# Fitting a nanobody to a glycosyltransferase, one side chain at a time

Arginine and lysine are awkward partners for a binder: their charged tips prefer water, while their long stems invite nonpolar contact. The site considered here, on a glycosyltransferase family 2 protein from Coriobacteriia, sets a helix bearing several of them beside a beta strand. Which nanobody side chains suit such a surface?

All structures and binding effects here are computed, and none is an experimental result.

Target sequence: MTVDIEKSLVSIVMPLYNAEPFLAETINSIIAQTYKNWELIIVDDCSTDSSLTTARRHAKRDSRIRVYSNAHNMGAAKSRNAGLKCVKGDYLAFMDADDVWVPEKLEHQLAYMKSFGLGMCFTSYETIESDGSHRNYVHVPKSITYDGFLKNTITCSHTIAFDLSMVSIKMLVCPDYGNDFDFPEDMVVWLQVLKNGIAAGGLDEVLAKNRKHRGSRSSNKLHAVARTWNAYRKIERINPFYATYCLFWQLTHAVLKRI

Starting nanobody (VHH): EVKLVESGGGLVQPGGSLRLSCAASGGIFDILSMGWYRQTPGKQRDLVADIIGSGSTDYGDSVKGRFTISRDNTKNTVYLQMNSLKPEDTAVYYCAREEAVLTGDLIYETRYWGQGTQVTVSS

Predicted structure:
Amino acid sequence: MTVDIEKSLVSIVMPLYNAEPFLAETINSIIAQTYKNWELIIVDDCSTDSSLTTARRHAKRDSRIRVYSNAHNMGAAKSRNAGLKCVKGDYLAFMDADDVWVPEKLEHQLAYMKSFGLGMCFTSYETIESDGSHRNYVHVPKSITYDGFLKNTITCSHTIAFDLSMVSIKMLVCPDYGNDFDFPEDMVVWLQVLKNGIAAGGLDEVLAKNRKHRGSRSSNKLHAVARTWNAYRKIERINPFYATYCLFWQLTHAVLKRI
Amino acid sequence: EVKLVESGGGLVQPGGSLRLSCAASGGIFDILSMGWYRQTPGKQRDLVADIIGSGSTDYGDSVKGRFTISRDNTKNTVYLQMNSLKPEDTAVYYCAREEAVLTGDLIYETRYWGQGTQVTVSS
């Protein structure tokens, strides 16, 4: 197999924790990509099920897959940070261990990013039930800005890709505030990139499937609101009046997405 | 230092059998698996068979049902029994040993290779 020297390498960082029922499907969706020049960096966070065994079996069969483990359980954000240290690609994508990519995901997304000069790109996605059956579609807006994202977090991590010639690895590191407060880790990282003026956009093509688990809870809405408030006030340092306005819109969009 | 010594290769007629062995010496600490890979000229090494510490095995699709991997824990040796050999099985067979290595806060897999042993199935 000849390597196309015009193709860029995509680094895919995937934190892994107790995802046994889904992991093989997730990895197989990456192997099935029409874009072949990728590396998959799996960081196991001390799984207690057969997740790590499954990941290692795939790595033995495909040299593009590398498996790392944390020495102690550290959480998804720190596992992603650890994976960033191992990145060799020109583009970066994040992937959750229980989600699925459509075969054309990387090919179409990278072409779009190159065509529009985007350093950061999301795609539209399908939500699916834990058994894989269809639930609904979520469509991303074409224009994505820091201020817009404060009012509407429209993405999940498995759709996102970055052009590392425009976005440094440092911008992608989730900050560590110790145990001082809880915050939405993905949102904060995306805001870090957006506030640096990186050209960002959405490809309105359904290229990923986000798995919803039975018993997933909106009953933690007070906790989610408190976490988001911490991001606005303690990390982004937004004044309380504008933070309240942004939070109002976050809640409004959350209701509208269910429609 | 990890050293892998393979033996048992050779020339065999189609339908025949061979038994490969691989003795591992040196750092047996943190061994994850031992196994066999094979390579034809111009191609990457493909998984043939693998066995982990619990005794669980994995096989490449083209050899499943014909090849059997086993381990002698007292000798730190793995065996590959190859039955019903086909001309397509002609390759250099490499013993591989995978170990866990701690680097900073991460544990990763390192793979060590033997020198390889030629298996030729005449057509």
């Amino acid at each position: 197999m000849t390597v196309d020297i015009e193709k860029s390498l995509v680094s895919i960082v995937m934190p892994l924790y107790n995802a046994e029922p889904f992991l093989a499907e997730t990895i197989n969706s990456i192997i099935a990509q029409t874009y072949k020049n990728w590396e998959l960096i799996i960081v196991d966070d001390c799984s207690t099920d057969s997740s790590l065994t499954t990941a290692r079996r795939h790595a033995k069969r495909d040299s593009r897959i590398r498996v790392y483990s944390n020495a102690h359980n550290m959480g998804a954000a720190k596992s992603r940070n650890a994976g960033l240290k191992c990145v060799k690609g020109d583009y970066l994508a994040f992937m959750d261990a229980d989600d699925v990519w459509v075969p054309e995901k990387l090919e179409h997304q990278l072409a779009y990013m190159k065509s529009f000069g985007l350093g950061m790109c999301f795609t539209s996605y399908e939500t699916i039930e834990s058994d894989g059956s269809h639930r609904n579609y979520v469509h991303v807006p074409k224009s994505i800005t820091y201020d817009g994202f404060l009012k509407n977090t429209i993405t999940c991590s498995h759709t996102i890709a970055f052009d590392l010639s425009m976005v440094s690895i440092k911008m992608l590191v989730c900050p560590d505030y110790g145990n001082d407060f809880d915050f939405p880790e993905d949102m904060v990282v995306w805001l870090q990139v957006l506030k640096n003026g990186i050209a960002a956009g959405g490809l309105d093509e359904v290229l990923a499937k986000n798995r919803k688990h039975r018993g997933s809870r909106s009953s933690n809405k007070l906790h989610a609101v408190a976490r988001t408030w911490n991001a606005y006030r303690k990390i982004e340092r937004i004044n309380p009046f504008y933070a309240t306005y942004c939070l109002f819109w976050q809640l409004t969009h959350a209701v509208l997405k269910r429609i | 230092e990890v050293k892998l010594v393979e033996s048992g290769g050779g020339l065999v007629q189609p339908g025949g059998s061979l038994r490969l062995s691989c003795a591992a010496s040196g750092g047996i600490f943190d061994i994850l698996s031992m196994g066999w890979y094979r390579q034809t000229p111009g191609k990457q090494r493909d998984l043939v068979a693998d066995i982990i510490g619990s005794g669980s095995t994995d096989y490449g699709d083209s050899v499943k049902g014909r090849f059997t991997i086993s381990r002698d824990n007292t000798k730190n040796t793995v065996y590959l029994q190859m039955n019903s050999l086909k001309p397509e099985d002609t390759a250099v067979y490499y013993c591989a040993r995978e170990e866990a290595v701690l680097t900073g806060d991460l544990i990763y897999e390192t793979r060590y290779w033997g020198q390889g042993t030629q298996v030729t199935v005449s057509s």

Numbering runs sequentially along each chain, without an antibody scheme. Each step makes one change to the incumbent, the best design so far, and is judged against it.

## Step 1: Y108E

Q: What happens when glutamate replaces a tyrosine in the binder's CDR3 loop?

A: Y108E is predicted to bind far better and becomes the incumbent. The starting design cannot be placed reliably on the target, whereas this one docks with E108 against target Y68. An acid may suit the positively charged neighborhood, but there are no trustworthy earlier contacts to compare.

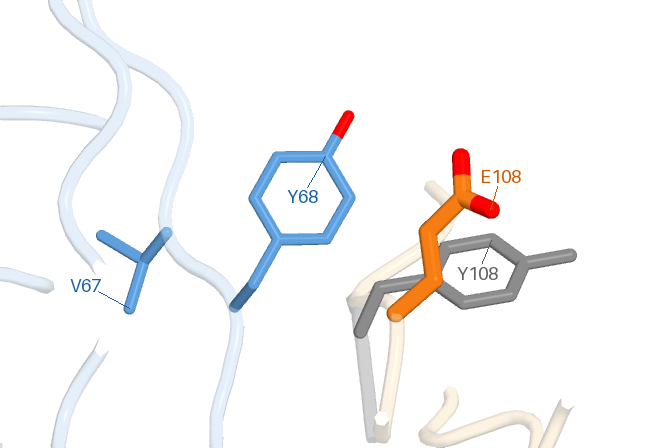
Y108E beside target V67 and Y68, with the old side chain gray, the new one orange and target residues blue. These views use one predicted model apiece and draw its polar contacts as dashes; the text follows the consensus of the predictions, so the two can differ.

## Step 2: E109D

Q: Does shortening the next CDR3 residue by one carbon matter?

A: The predicted effect of E109D is large and positive, so it is kept. Both acids touch target R56 and V67 and form a salt bridge with R56. Aspartate adds a hydrogen bond between its backbone and that of V67. The shorter side chain may let the loop settle against the strand while still pairing with the arginine.

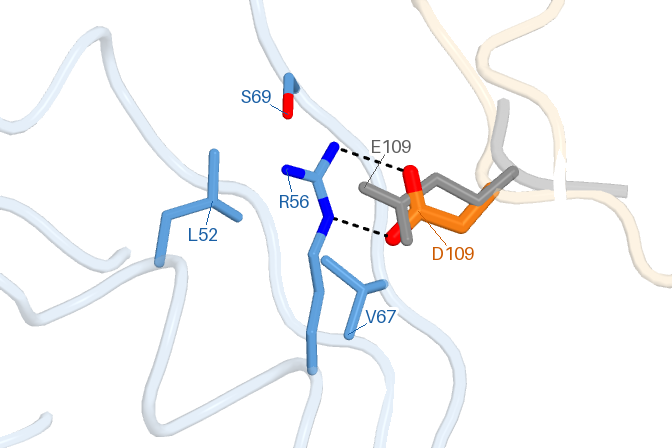
E109D with target L52, R56, V67 and S69.

## Step 3: I107F

Q: How does an aromatic ring compare with isoleucine at CDR3 position 107?

A: I107F scores about level with the incumbent, which stays. Either residue lies against target S69 and A71 and makes a backbone-to-backbone hydrogen bond with S69, an interaction that needs no particular side chain. Binder L106 also picks up contact with target N70, to no evident benefit.

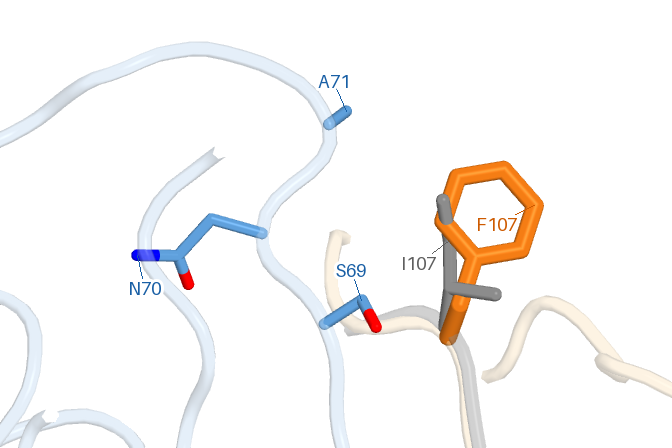
I107F alongside target S69, N70 and A71.

## Step 4: D50L

Q: What if an aspartate in CDR2 becomes a nonpolar leucine?

A: Predicted binding is essentially unchanged by D50L, and D50 is retained. Leucine still touches target K60 but gives up the salt bridge to it. Other binder residues now engage that lysine: E98 forms a salt bridge, I52 rests against it, and Y37 hydrogen-bonds to its backbone. These gains may offset both that loss and the broken salt bridge between binder D58 and target R57.

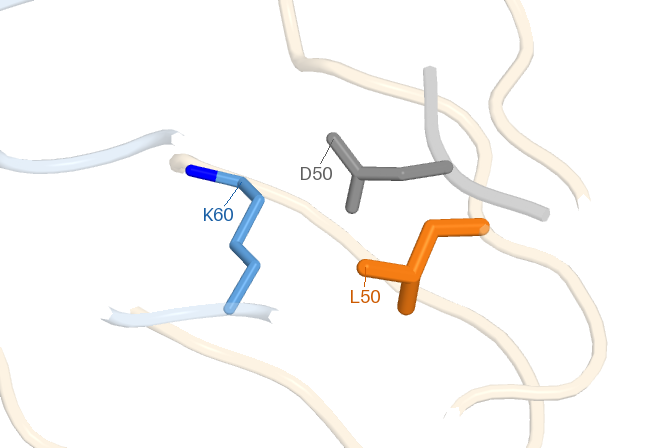
D50L next to target K60.

## Step 5: I52T

Q: What comes of swapping a CDR2 isoleucine for the smaller, more polar threonine?

A: With I52T, predicted binding is stronger, and the change is carried forward. Both residues only graze target K60, so the contacts do not explain the gain. One possibility is that a hydroxyl sits more comfortably than hydrocarbon near a hydrated charge.

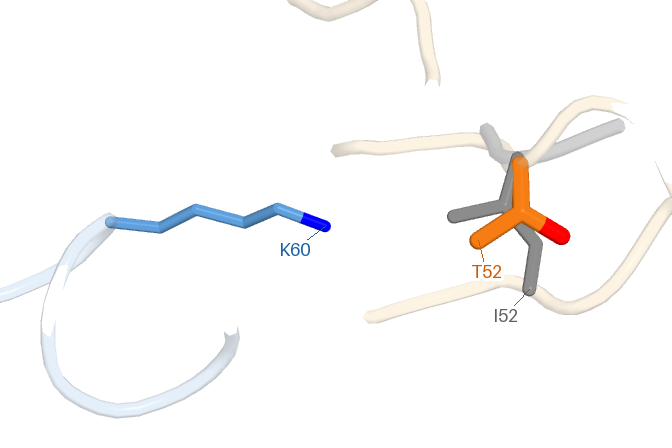
Binder change I52T near target K60.

## Step 6: E108K

Q: How does the design respond to reversing the charge at CDR3 position 108?

A: E108K is predicted to bind worse and is dropped. Lysine leans on target Y68 just as glutamate does, so no lost contact accounts for the result. A plausible cause is longer-range repulsion from a site already rich in positive charge.

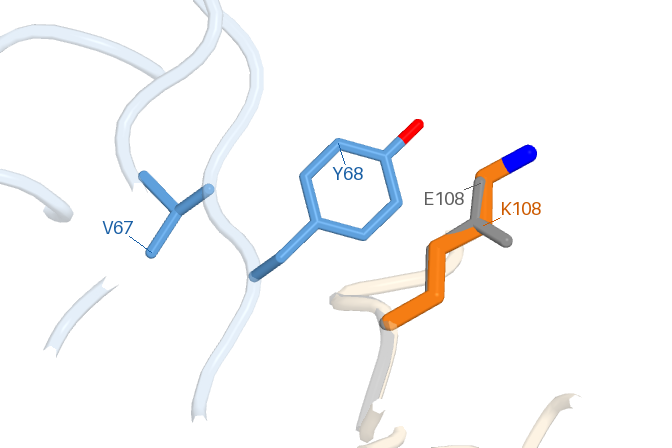
E108K with target V67 and Y68.

## Step 7: R111H

Q: What does histidine do in place of an arginine in CDR3?

A: R111H scores far below the incumbent, so arginine stays. R111 only brushes target A59 and K60, and histidine makes no lasting contact at all. Elsewhere, binder L32 loses its packing against target R56, as does binder I107 against target S69. This suggests that R111 helps hold the binding loops in position.

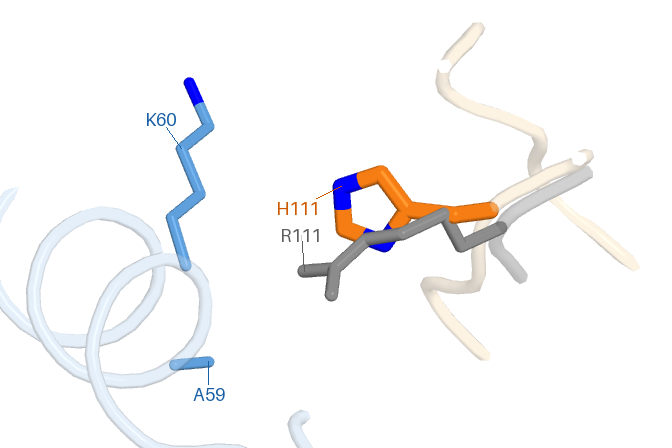
R111H near target A59 and K60.

## Step 8: L106I

Q: Does it matter where the side chain branches at CDR3 position 106?

A: The predicted effect of L106I is neutral, and leucine remains. Both isomers nestle against target Y68 and A82. With the same size and nonpolar character, they appear to cover this patch about equally well.

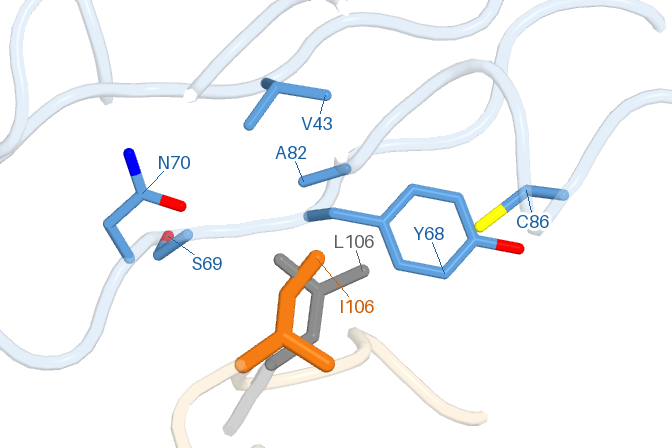
L106I among target V43, Y68, S69, N70, A82 and C86.

## Step 9: E108L

Q: What if binder position 108 carries an uncharged leucine?

A: Predicted binding is weaker with E108L, so glutamate keeps its place. The contact with target Y68 survives, as it does with lysine. Since both the neutral and the positive replacement touch Y68 yet fall short, glutamate's advantage probably lies in its negative charge, even without a salt bridge of its own.

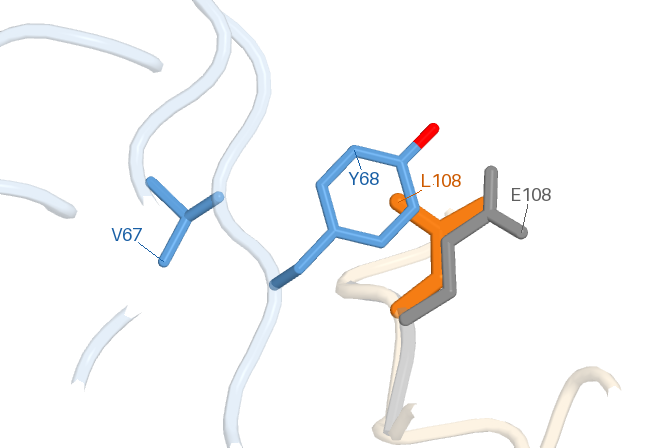
E108L beside target V67 and Y68.

## Step 10: E98K

Q: What follows when a glutamate near the start of CDR3 becomes lysine?

A: E98K has a strongly negative predicted effect and is not kept. Glutamate lightly touches target K60, whereas lysine puts a positive charge near target R56. Binder L32 loses contact with R56, and binder D58 trades its salt bridge with target R57 for one with K60. Repulsion likely unsettles the interface by more than a new hydrogen bond from binder Y37 to the K60 backbone can repay.

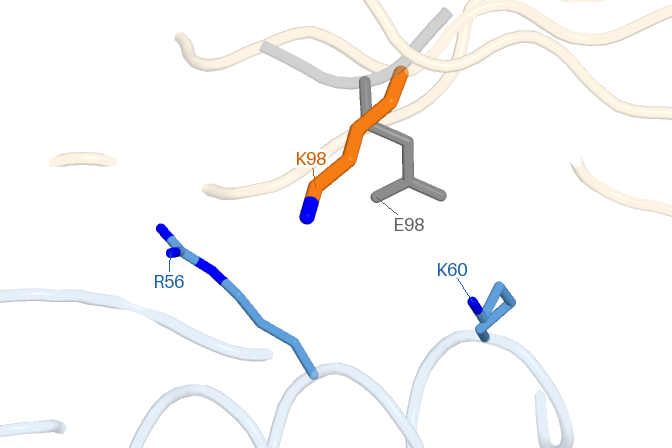
E98K with target R56 and K60.

## Step 11: L106E

Q: How does an acid fare in place of the leucine at CDR3 position 106?

A: L106E is predicted to bind far worse, and the incumbent stands. Leucine sits against target Y68 and A82, but with glutamate the model finds no dependable arrangement of the complex. The likely cost is pulling a carboxylate out of water onto a largely nonpolar patch, however positive the wider site may be.

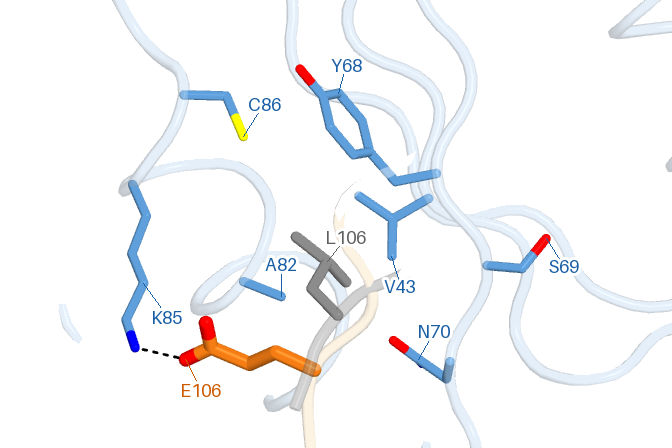
L106E with target V43, Y68, S69, N70, A82, K85 and C86.

## Step 12: L106F

Q: And what about a larger nonpolar residue at the same position?

A: L106F scores below the incumbent and is set aside. Phenylalanine keeps leucine's contacts with target Y68 and A82 and extends to C86, while binder R111 gains a hydrogen bond to the backbone of target A59. These additions do not explain the decline, though the rigid ring may fit less easily than leucine or isoleucine.

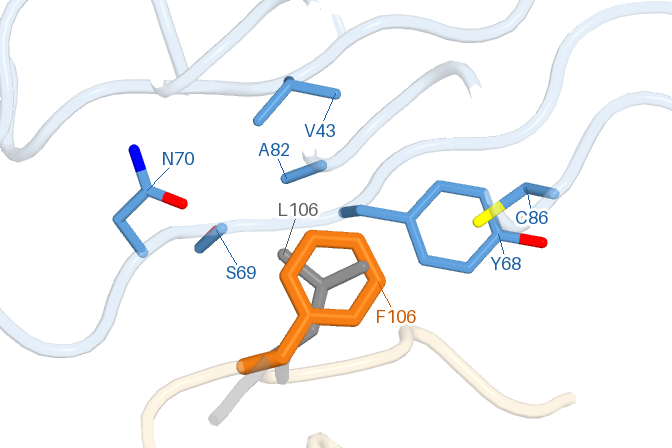
L106F among target V43, Y68, S69, N70, A82 and C86.

## Step 13: L32W

Q: What happens when tryptophan replaces a leucine in CDR1?

A: Predicted binding is much weaker with L32W, so leucine is retained. L32 lies against target R56, whereas tryptophan finds no stable hold on the target. Its double ring may be too bulky for leucine's spot. New packing of binder D58 against target R57 and binder D109 against target R56 does not make up the difference.

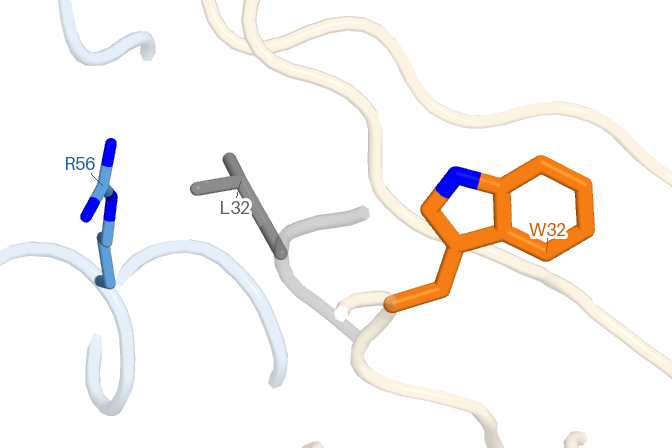
L32W near target R56.

## Step 14: D58W

Q: How does tryptophan compare with aspartate at CDR2 position 58?

A: D58W scores far below the incumbent and is discarded. Aspartate forms salt bridges with target R57 and R61, while tryptophan merely rests on R61. The backbone of binder Y59 also loses its hydrogen bond to R61, although binder S33 gains one to target K60. Aromatic contact seems a poor substitute for pairing with these arginines.

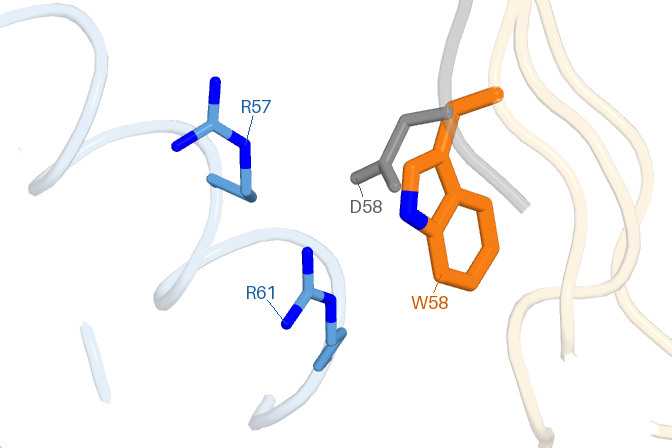
D58W with target R57 and R61.

## The resulting design: I52T/Y108E/E109D

The best design of the series carries I52T/Y108E/E109D. It is predicted to bind far better than the starting nanobody, and its interface is modelled with confidence.

Final sequence: EVKLVESGGGLVQPGGSLRLSCAASGGIFDILSMGWYRQTPGKQRDLVADITGSGSTDYGDSVKGRFTISRDNTKNTVYLQMNSLKPEDTAVYYCAREEAVLTGDLIEDTRYWGQGTQVTVSS

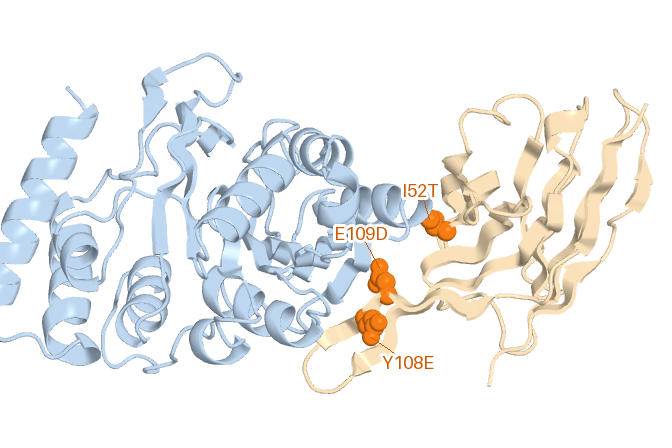
The whole final complex, with the target pale blue, the binder pale orange and side chains that differ from the start as orange spheres.

## What this target wants from a binder

Along the target's strand, the predictions favor a CDR3 that pairs backbone to backbone, with binder I107 meeting target S69 and binder D109 meeting target V67. Position 107 accepts isoleucine or phenylalanine, while 109 does much better as aspartate than as glutamate, though both pair with target R56. Beside them, binder position 106 calls for a medium-sized aliphatic residue against target Y68 and A82, and 108 does best with glutamate among the residues tried.

Along the target's basic helix, the predictions favor an acid at binder position 58, facing target R57 and R61, and leucine at binder position 32, against target R56. The salt bridge from binder D50 to target K60 appears replaceable. Binder T52, E98 and R111 are each preferred to the alternative tried, despite little direct contact. Binder Q44 hydrogen-bonds to target S63, and binder L47 and Y59 engage target R61, but these positions are untested.

The predictions argue against lysine at binder positions 98 and 108, an acid at 106, histidine at 111, and bulky aromatic rings at 32, 58 and 106. Overall, they favor negative charge near the target's arginines and modestly sized nonpolar side chains where the two surfaces pack together.